The target was a putative gamma-glutamylcyclotransferase from Bacteroidota.

Target sequence: MHYLFSYGTLQDPEIQEQLFGRKMKAEPDVLLGYELSSQKAYGQYPQITKSQNADAKIEGVALELSEEELERADNYEGPEYTRISVRLKSGKPAWAYVAK

Starting minibinder sequence: MSFVEQLEFLLNKLENTEDKEKKREIVVEIRDLILKAMVESGRDEDAHEFHAVYKKYYLKLRNDEGFDEDLKEFIKILREIKEEAEKAQ

All structures and binding outcomes described here were computed rather than measured.

With L59V, in helix 3 of the binder, the predicted hold on the target loosened. The leucine had nestled among target residues I15, Q18, L19 and Y76, and the shorter valine may have failed to reach this largely hydrophobic patch. The variant could not be placed reliably on the target, and the starting design remained the running best.

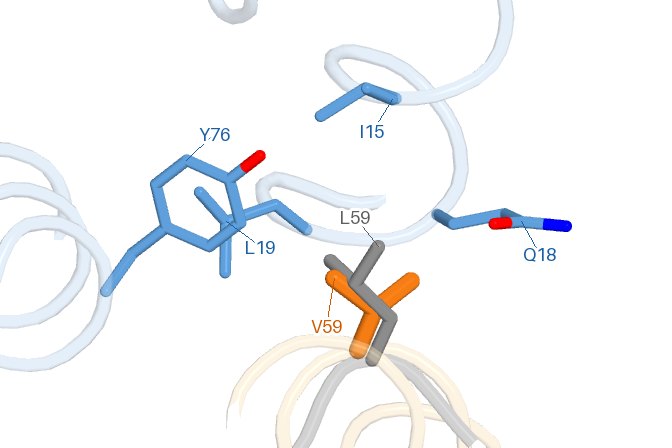
L59V beside target I15, Q18, L19 and Y76, with the old side chain in gray, the new one in orange and target residues in blue. Each close-up shows one of several predicted models, with close polar atoms joined by dashes; some don't hold up in repeat predictions, and the text doesn't count them.

Applied to the same helix, K55Y was predicted to be detrimental to binding. The lysine had rested against target Y76. A rigid ring may have fitted poorly where a slender, flexible chain had lain, though no dependable bound structure emerged to confirm this. K55 was kept.

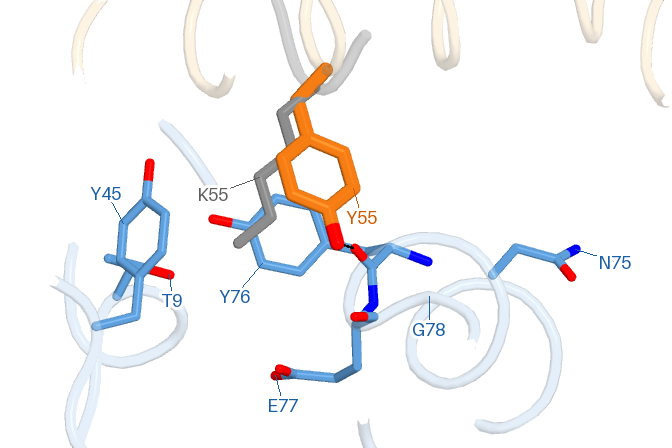
K55Y with target T9, Y45, N75, Y76, E77 and G78.

With A52E in place in helix 3, the modelled binder appeared to outbind the running best by a wide margin. Alanine had only grazed target Y45, whereas glutamate lay against it and formed a hydrogen bond. Its extra reach and its carboxylate, a good partner for a tyrosine hydroxyl, probably explained the gain. Nearby, binder D44 replaced binder H48 in touching target Y42. This variant became the running best.

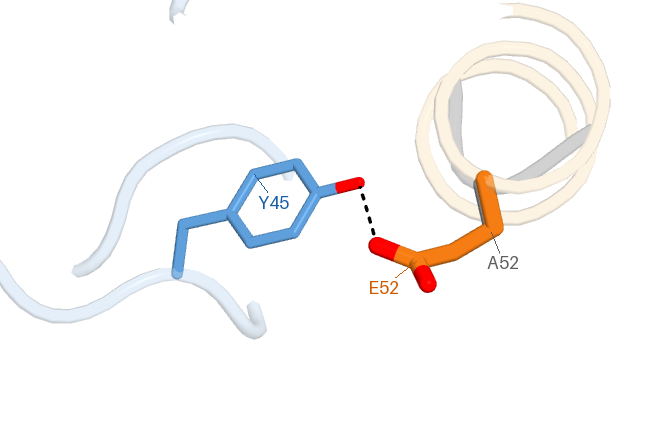
A52E beside target Y45.

Versus the running best, V28S in helix 2 was predicted to bind far worse. Valine had sat against target N75, which the smaller serine scarcely reached. Even a polar target residue offers surface for close packing, and losing that fit was the likely cost. Valine stayed.

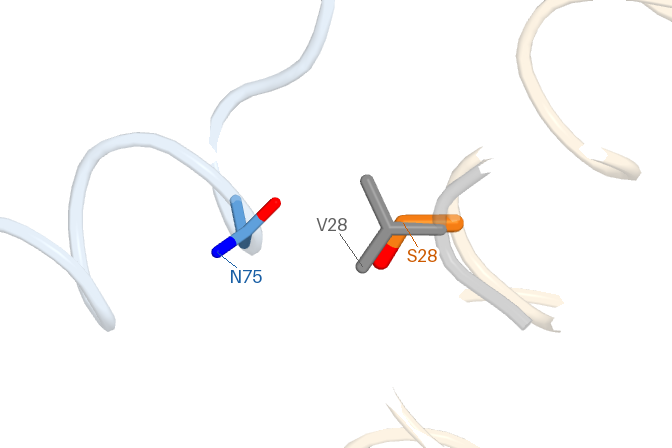
V28S beside target N75.

Introducing H48G in helix 3 brought essentially no shift in predicted binding. Histidine had leaned on target Q44 and Y45, while glycine only brushed these residues and target Y42. The histidine's contacts therefore seemed to be worth little overall. The substitution was not carried forward.

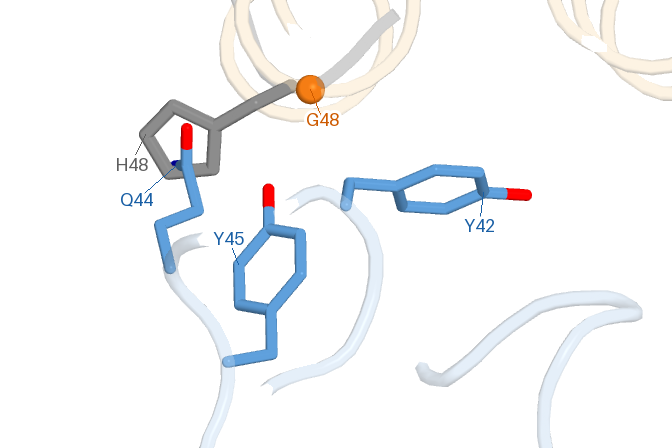
H48G with target Y42, Q44 and Y45.

In the variant combining V28T and K55M, computed recognition of the target was much poorer. The original residues had contacted target N75 and Y76, respectively, but the variant had no trustworthy bound arrangement. Threonine added polarity at one site and methionine removed a charge at the other. Either could have been responsible, and neither was kept.

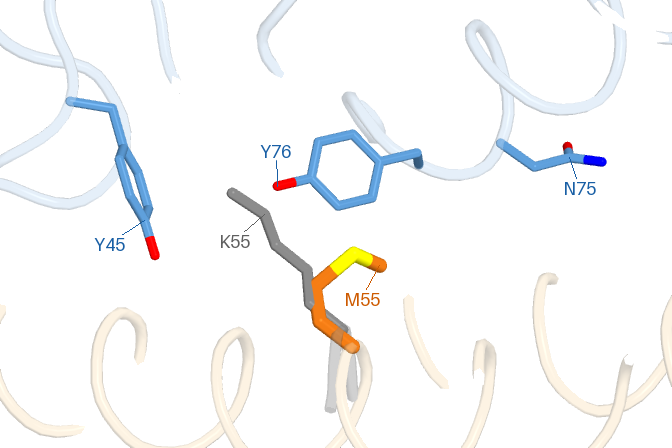
K55M with target Y45, N75 and Y76.

With V39K in helix 2, the binder's modelled hold on the target weakened. Valine's contact with target Y42 gave way to packing and a salt bridge between lysine and target E80, and binder K55 picked up target Y45. Salt bridges must compete with water, so this one may not have repaid the lost hydrophobic contact. The running best was unchanged.

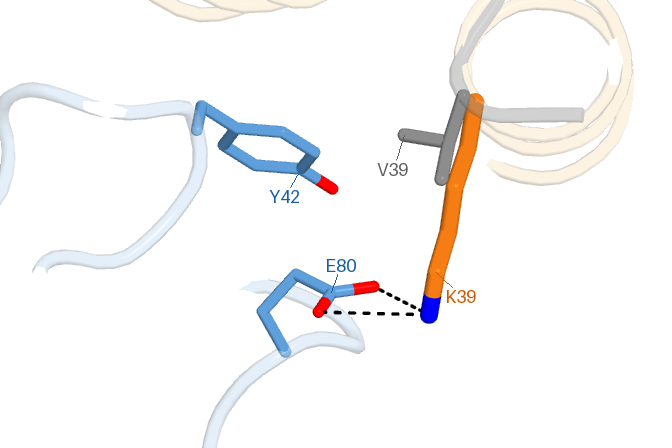
V39K with target Y42 and E80.

Applied to helix 3, R62Q was predicted to benefit binding. Arginine had touched target L19 and R72, bringing its positive charge close to that of R72. Neutral glutamine kept the L19 contact and presumably relieved the repulsion, while binder Y58 settled against target Y76. R62Q joined A52E in the running best.

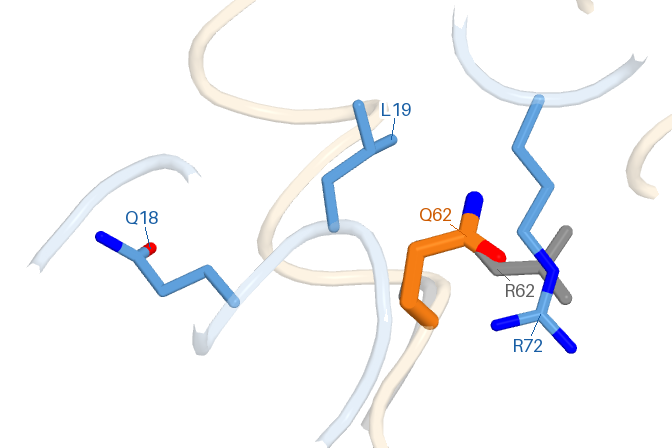
R62Q with target Q18, L19 and R72.

With H51W in place in helix 3, the binder was predicted to fall far short of the running best. Histidine had fitted against target Y45, and the larger tryptophan may have crowded that part of the interface. Without a reliable structure for the variant, this remained an inference. H51 was retained.

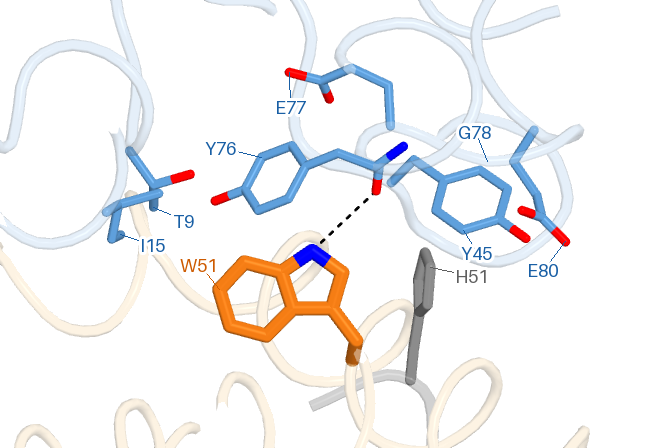
H51W with target T9, I15, Y45, Y76, E77, G78 and E80.

Versus the running best, the pair K55W and Y58I bound much worse in the calculations. Binder K55 had contacted target Y76, while Y58, a turn along helix 3, had spanned target L19, N75 and Y76 and hydrogen-bonded to N75. Tryptophan added bulk, and isoleucine offered neither a ring nor a hydroxyl. No convincing complex emerged, the effects could not be separated, and both substitutions were dropped.

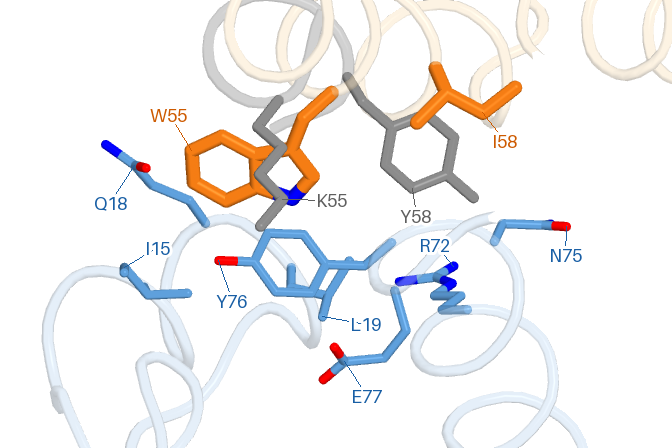
K55W and Y58I with target I15, Q18, L19, R72, N75, Y76 and E77.

Introducing D44M in helix 3 led to a decline in predicted binding. Aspartate had lain against target Y42, but methionine met target L36, S37 and S38, with the whole binder positioned differently. The new hydrophobic side chain may have encouraged another, less favorable way of docking. D44 stayed.

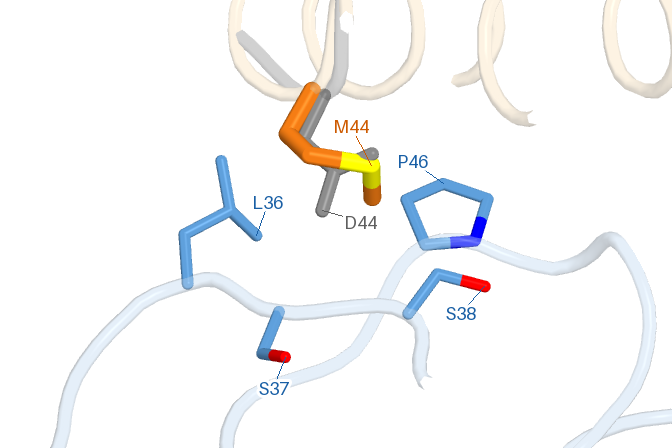
D44M, with the old binder overlaid on the new placement, near target L36, S37, S38 and P46.

In the variant carrying V39K and H48Y, predicted recognition of the target was better. Lysine again traded target Y42 for a salt bridge with target E80, and tyrosine covered target Q44 and Y45, as histidine had. Because V39K alone had been unfavorable, the broader tyrosine ring was a plausible source of the gain. However, H48Y was not tested alone and the binder had since acquired R62Q, so the credit belonged to the pair. Both entered the running best.

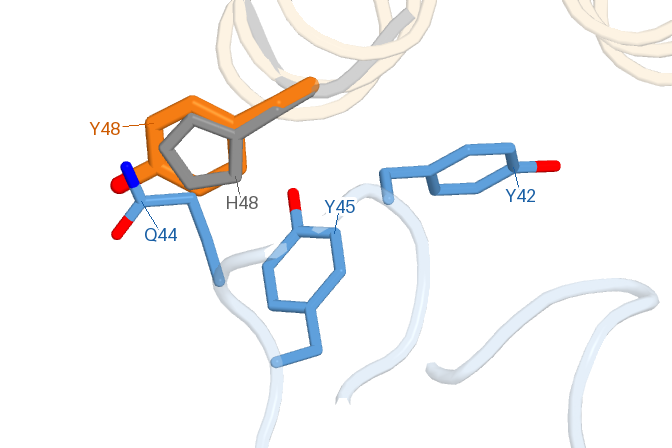
H48Y with target Y42, Q44 and Y45.

With Y48R and Y54G, both in helix 3, the computed hold on the target loosened sharply. Arginine only skimmed target Y42 and Q44, giving up tyrosine's packing on Q44 and Y45, and glycine lost the hydrogen bond from binder Y54 to the backbone of target N75. Binder R31, L35 and D44 also ceded contacts with target P79 or Y42 to binder D32 and H51. Either missing tyrosine could have mattered, and both were retained in the running best.

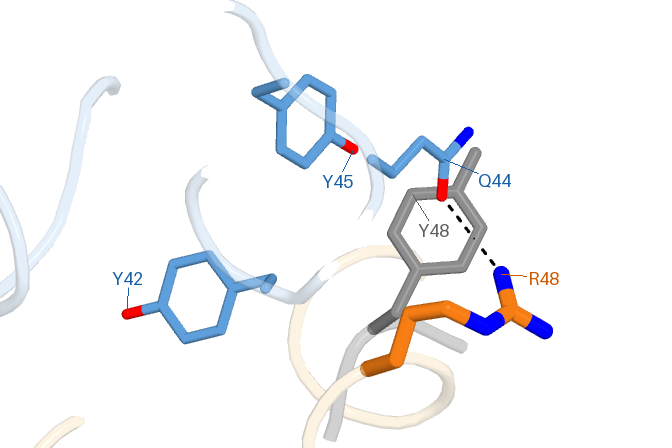
Y48R with target Y42, Q44 and Y45.

Applied together, E52D and Y54R were predicted to be highly detrimental to binding. Aspartate, one carbon shorter than glutamate, lost the hydrogen bond and packing with target Y45. Arginine exchanged the bond to the target's N75 backbone for bonds to its Y76 and E77 backbone and a salt bridge with its E80. Binder D32 and H51 gained contacts, but V28, R31 and L35 in helix 2 lost packing. The new polar interactions apparently did not offset these losses, and the pair was set aside.

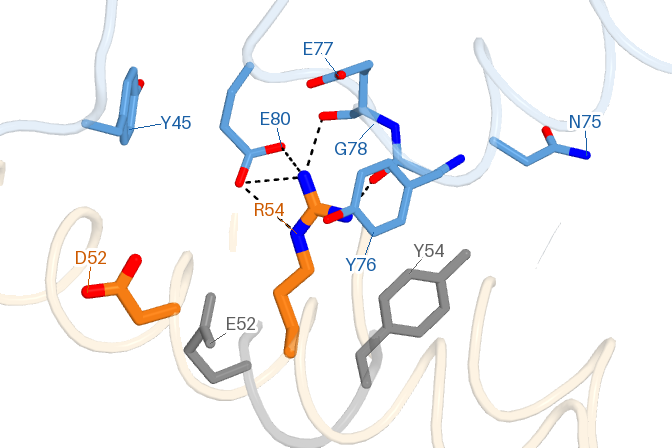
Y54R and E52D with target Y45, N75, Y76, E77, G78 and E80.

With Q62K in place, the modelled binder appeared to underperform the running best severely. Glutamine had rested on target L19, while the lysine variant could not be positioned with any certainty. Restoring a positive charge near target R72 probably hurt, as it seemed to with arginine, although the contacts did not explain the size of the drop. Q62 was kept.

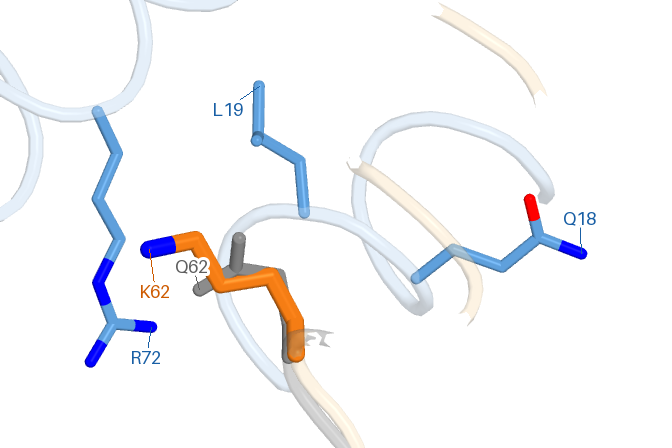
Q62K with target Q18, L19 and R72.

Versus the running best, Y48M with L59T was expected to bind far worse. Methionine contacted target Y42 and Q44 but left Y45, and threonine kept target Q18 and L19 but no longer reached I15 or Y76. Binder L35 and A47 also came away from target Y42. As with L59V, a smaller residue seemed ill suited to position 59, though Y48M may have shared the blame. Neither was adopted.

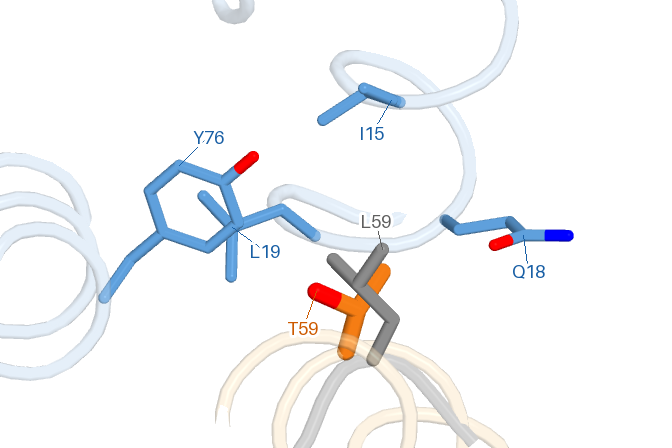
L59T with target I15, Q18, L19 and Y76.

Introducing V28H and K39N into helix 2 produced a steep decline in computed binding. Histidine still touched target N75, but asparagine lost the salt bridge to target E80 and found no lasting partner. Binder H51 gained a hydrogen bond to target Y45, while binder Q62 left target L19. A poorer fit at position 28, the disengaged position 39, or both could have been the cause. The running best stood.

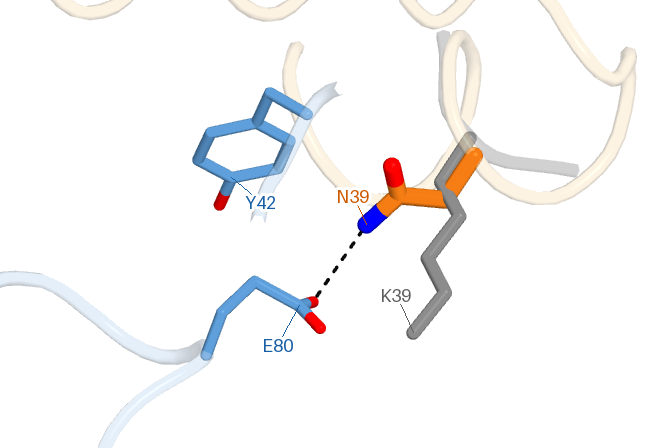
K39N with target Y42 and E80.

In the Y48G variant, predicted recognition of the target was poorer. Tyrosine's packing on target Q44 and Y45 dwindled to glancing contact, and binder H51 replaced binder D44 against target Y42. Glycine had cost almost nothing in place of histidine in an earlier binder, which suggested that tyrosine contributed more at this position. Y48 stayed.

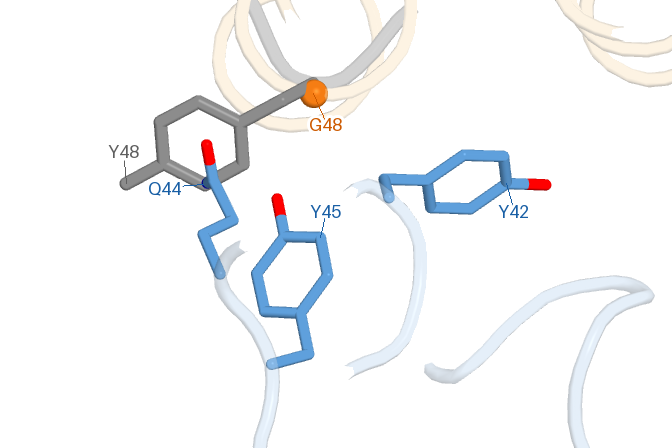
Y48G with target Y42, Q44 and Y45.

The best design overall carried V39K, H48Y, A52E and R62Q, and it was predicted to bind far better than the starting design, with a confidently modelled interface.

Final sequence: MSFVEQLEFLLNKLENTEDKEKKREIVVEIRDLILKAMKESGRDEDAYEFHEVYKKYYLKLQNDEGFDEDLKEFIKILREIKEEAEKAQ

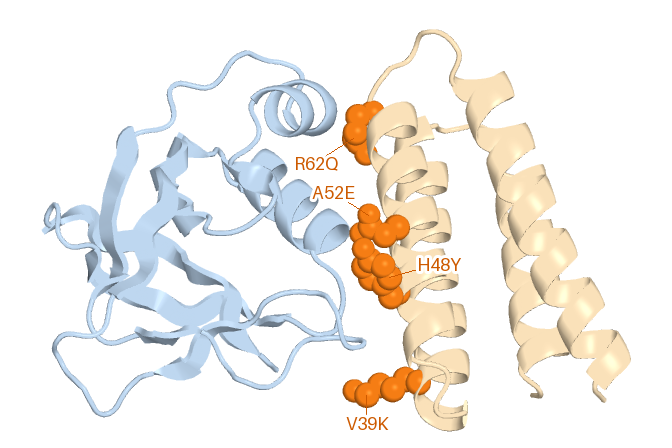
The final complex, with the target in pale blue, the binder in pale orange and the side chains that differ from the start as orange spheres.

Taken together, the predictions favored a binder whose helix 3 joined the target's loop around Y45 to its helical surface around L19 and Y76. At the loop, the clearest preference was for glutamate at binder position 52, long enough to hydrogen-bond to target Y45, alongside tyrosine at 48, histidine at 51 and aspartate at 44. On the helical surface, they favored a full-length hydrophobic leucine at binder position 59, a flexible lysine at 55 and a neutral glutamine at 62. Binder Y54 and Y58 supplied hydrogen bonds to target N75, although neither was changed alone.

From helix 2, the predictions favored valine at 28 against target N75. Binder R31 and L35 contacted target P79 and were never varied, and lysine at 39, facing target E80, was favored only in company with binder Y48.

The predictions argued against positive charge near target R72, smaller side chains at binder positions 28 and 59, bulkier aromatic rings at 51 and 55, and methionine at 44. They also gave little reason to trade existing close packing for a new salt bridge alone.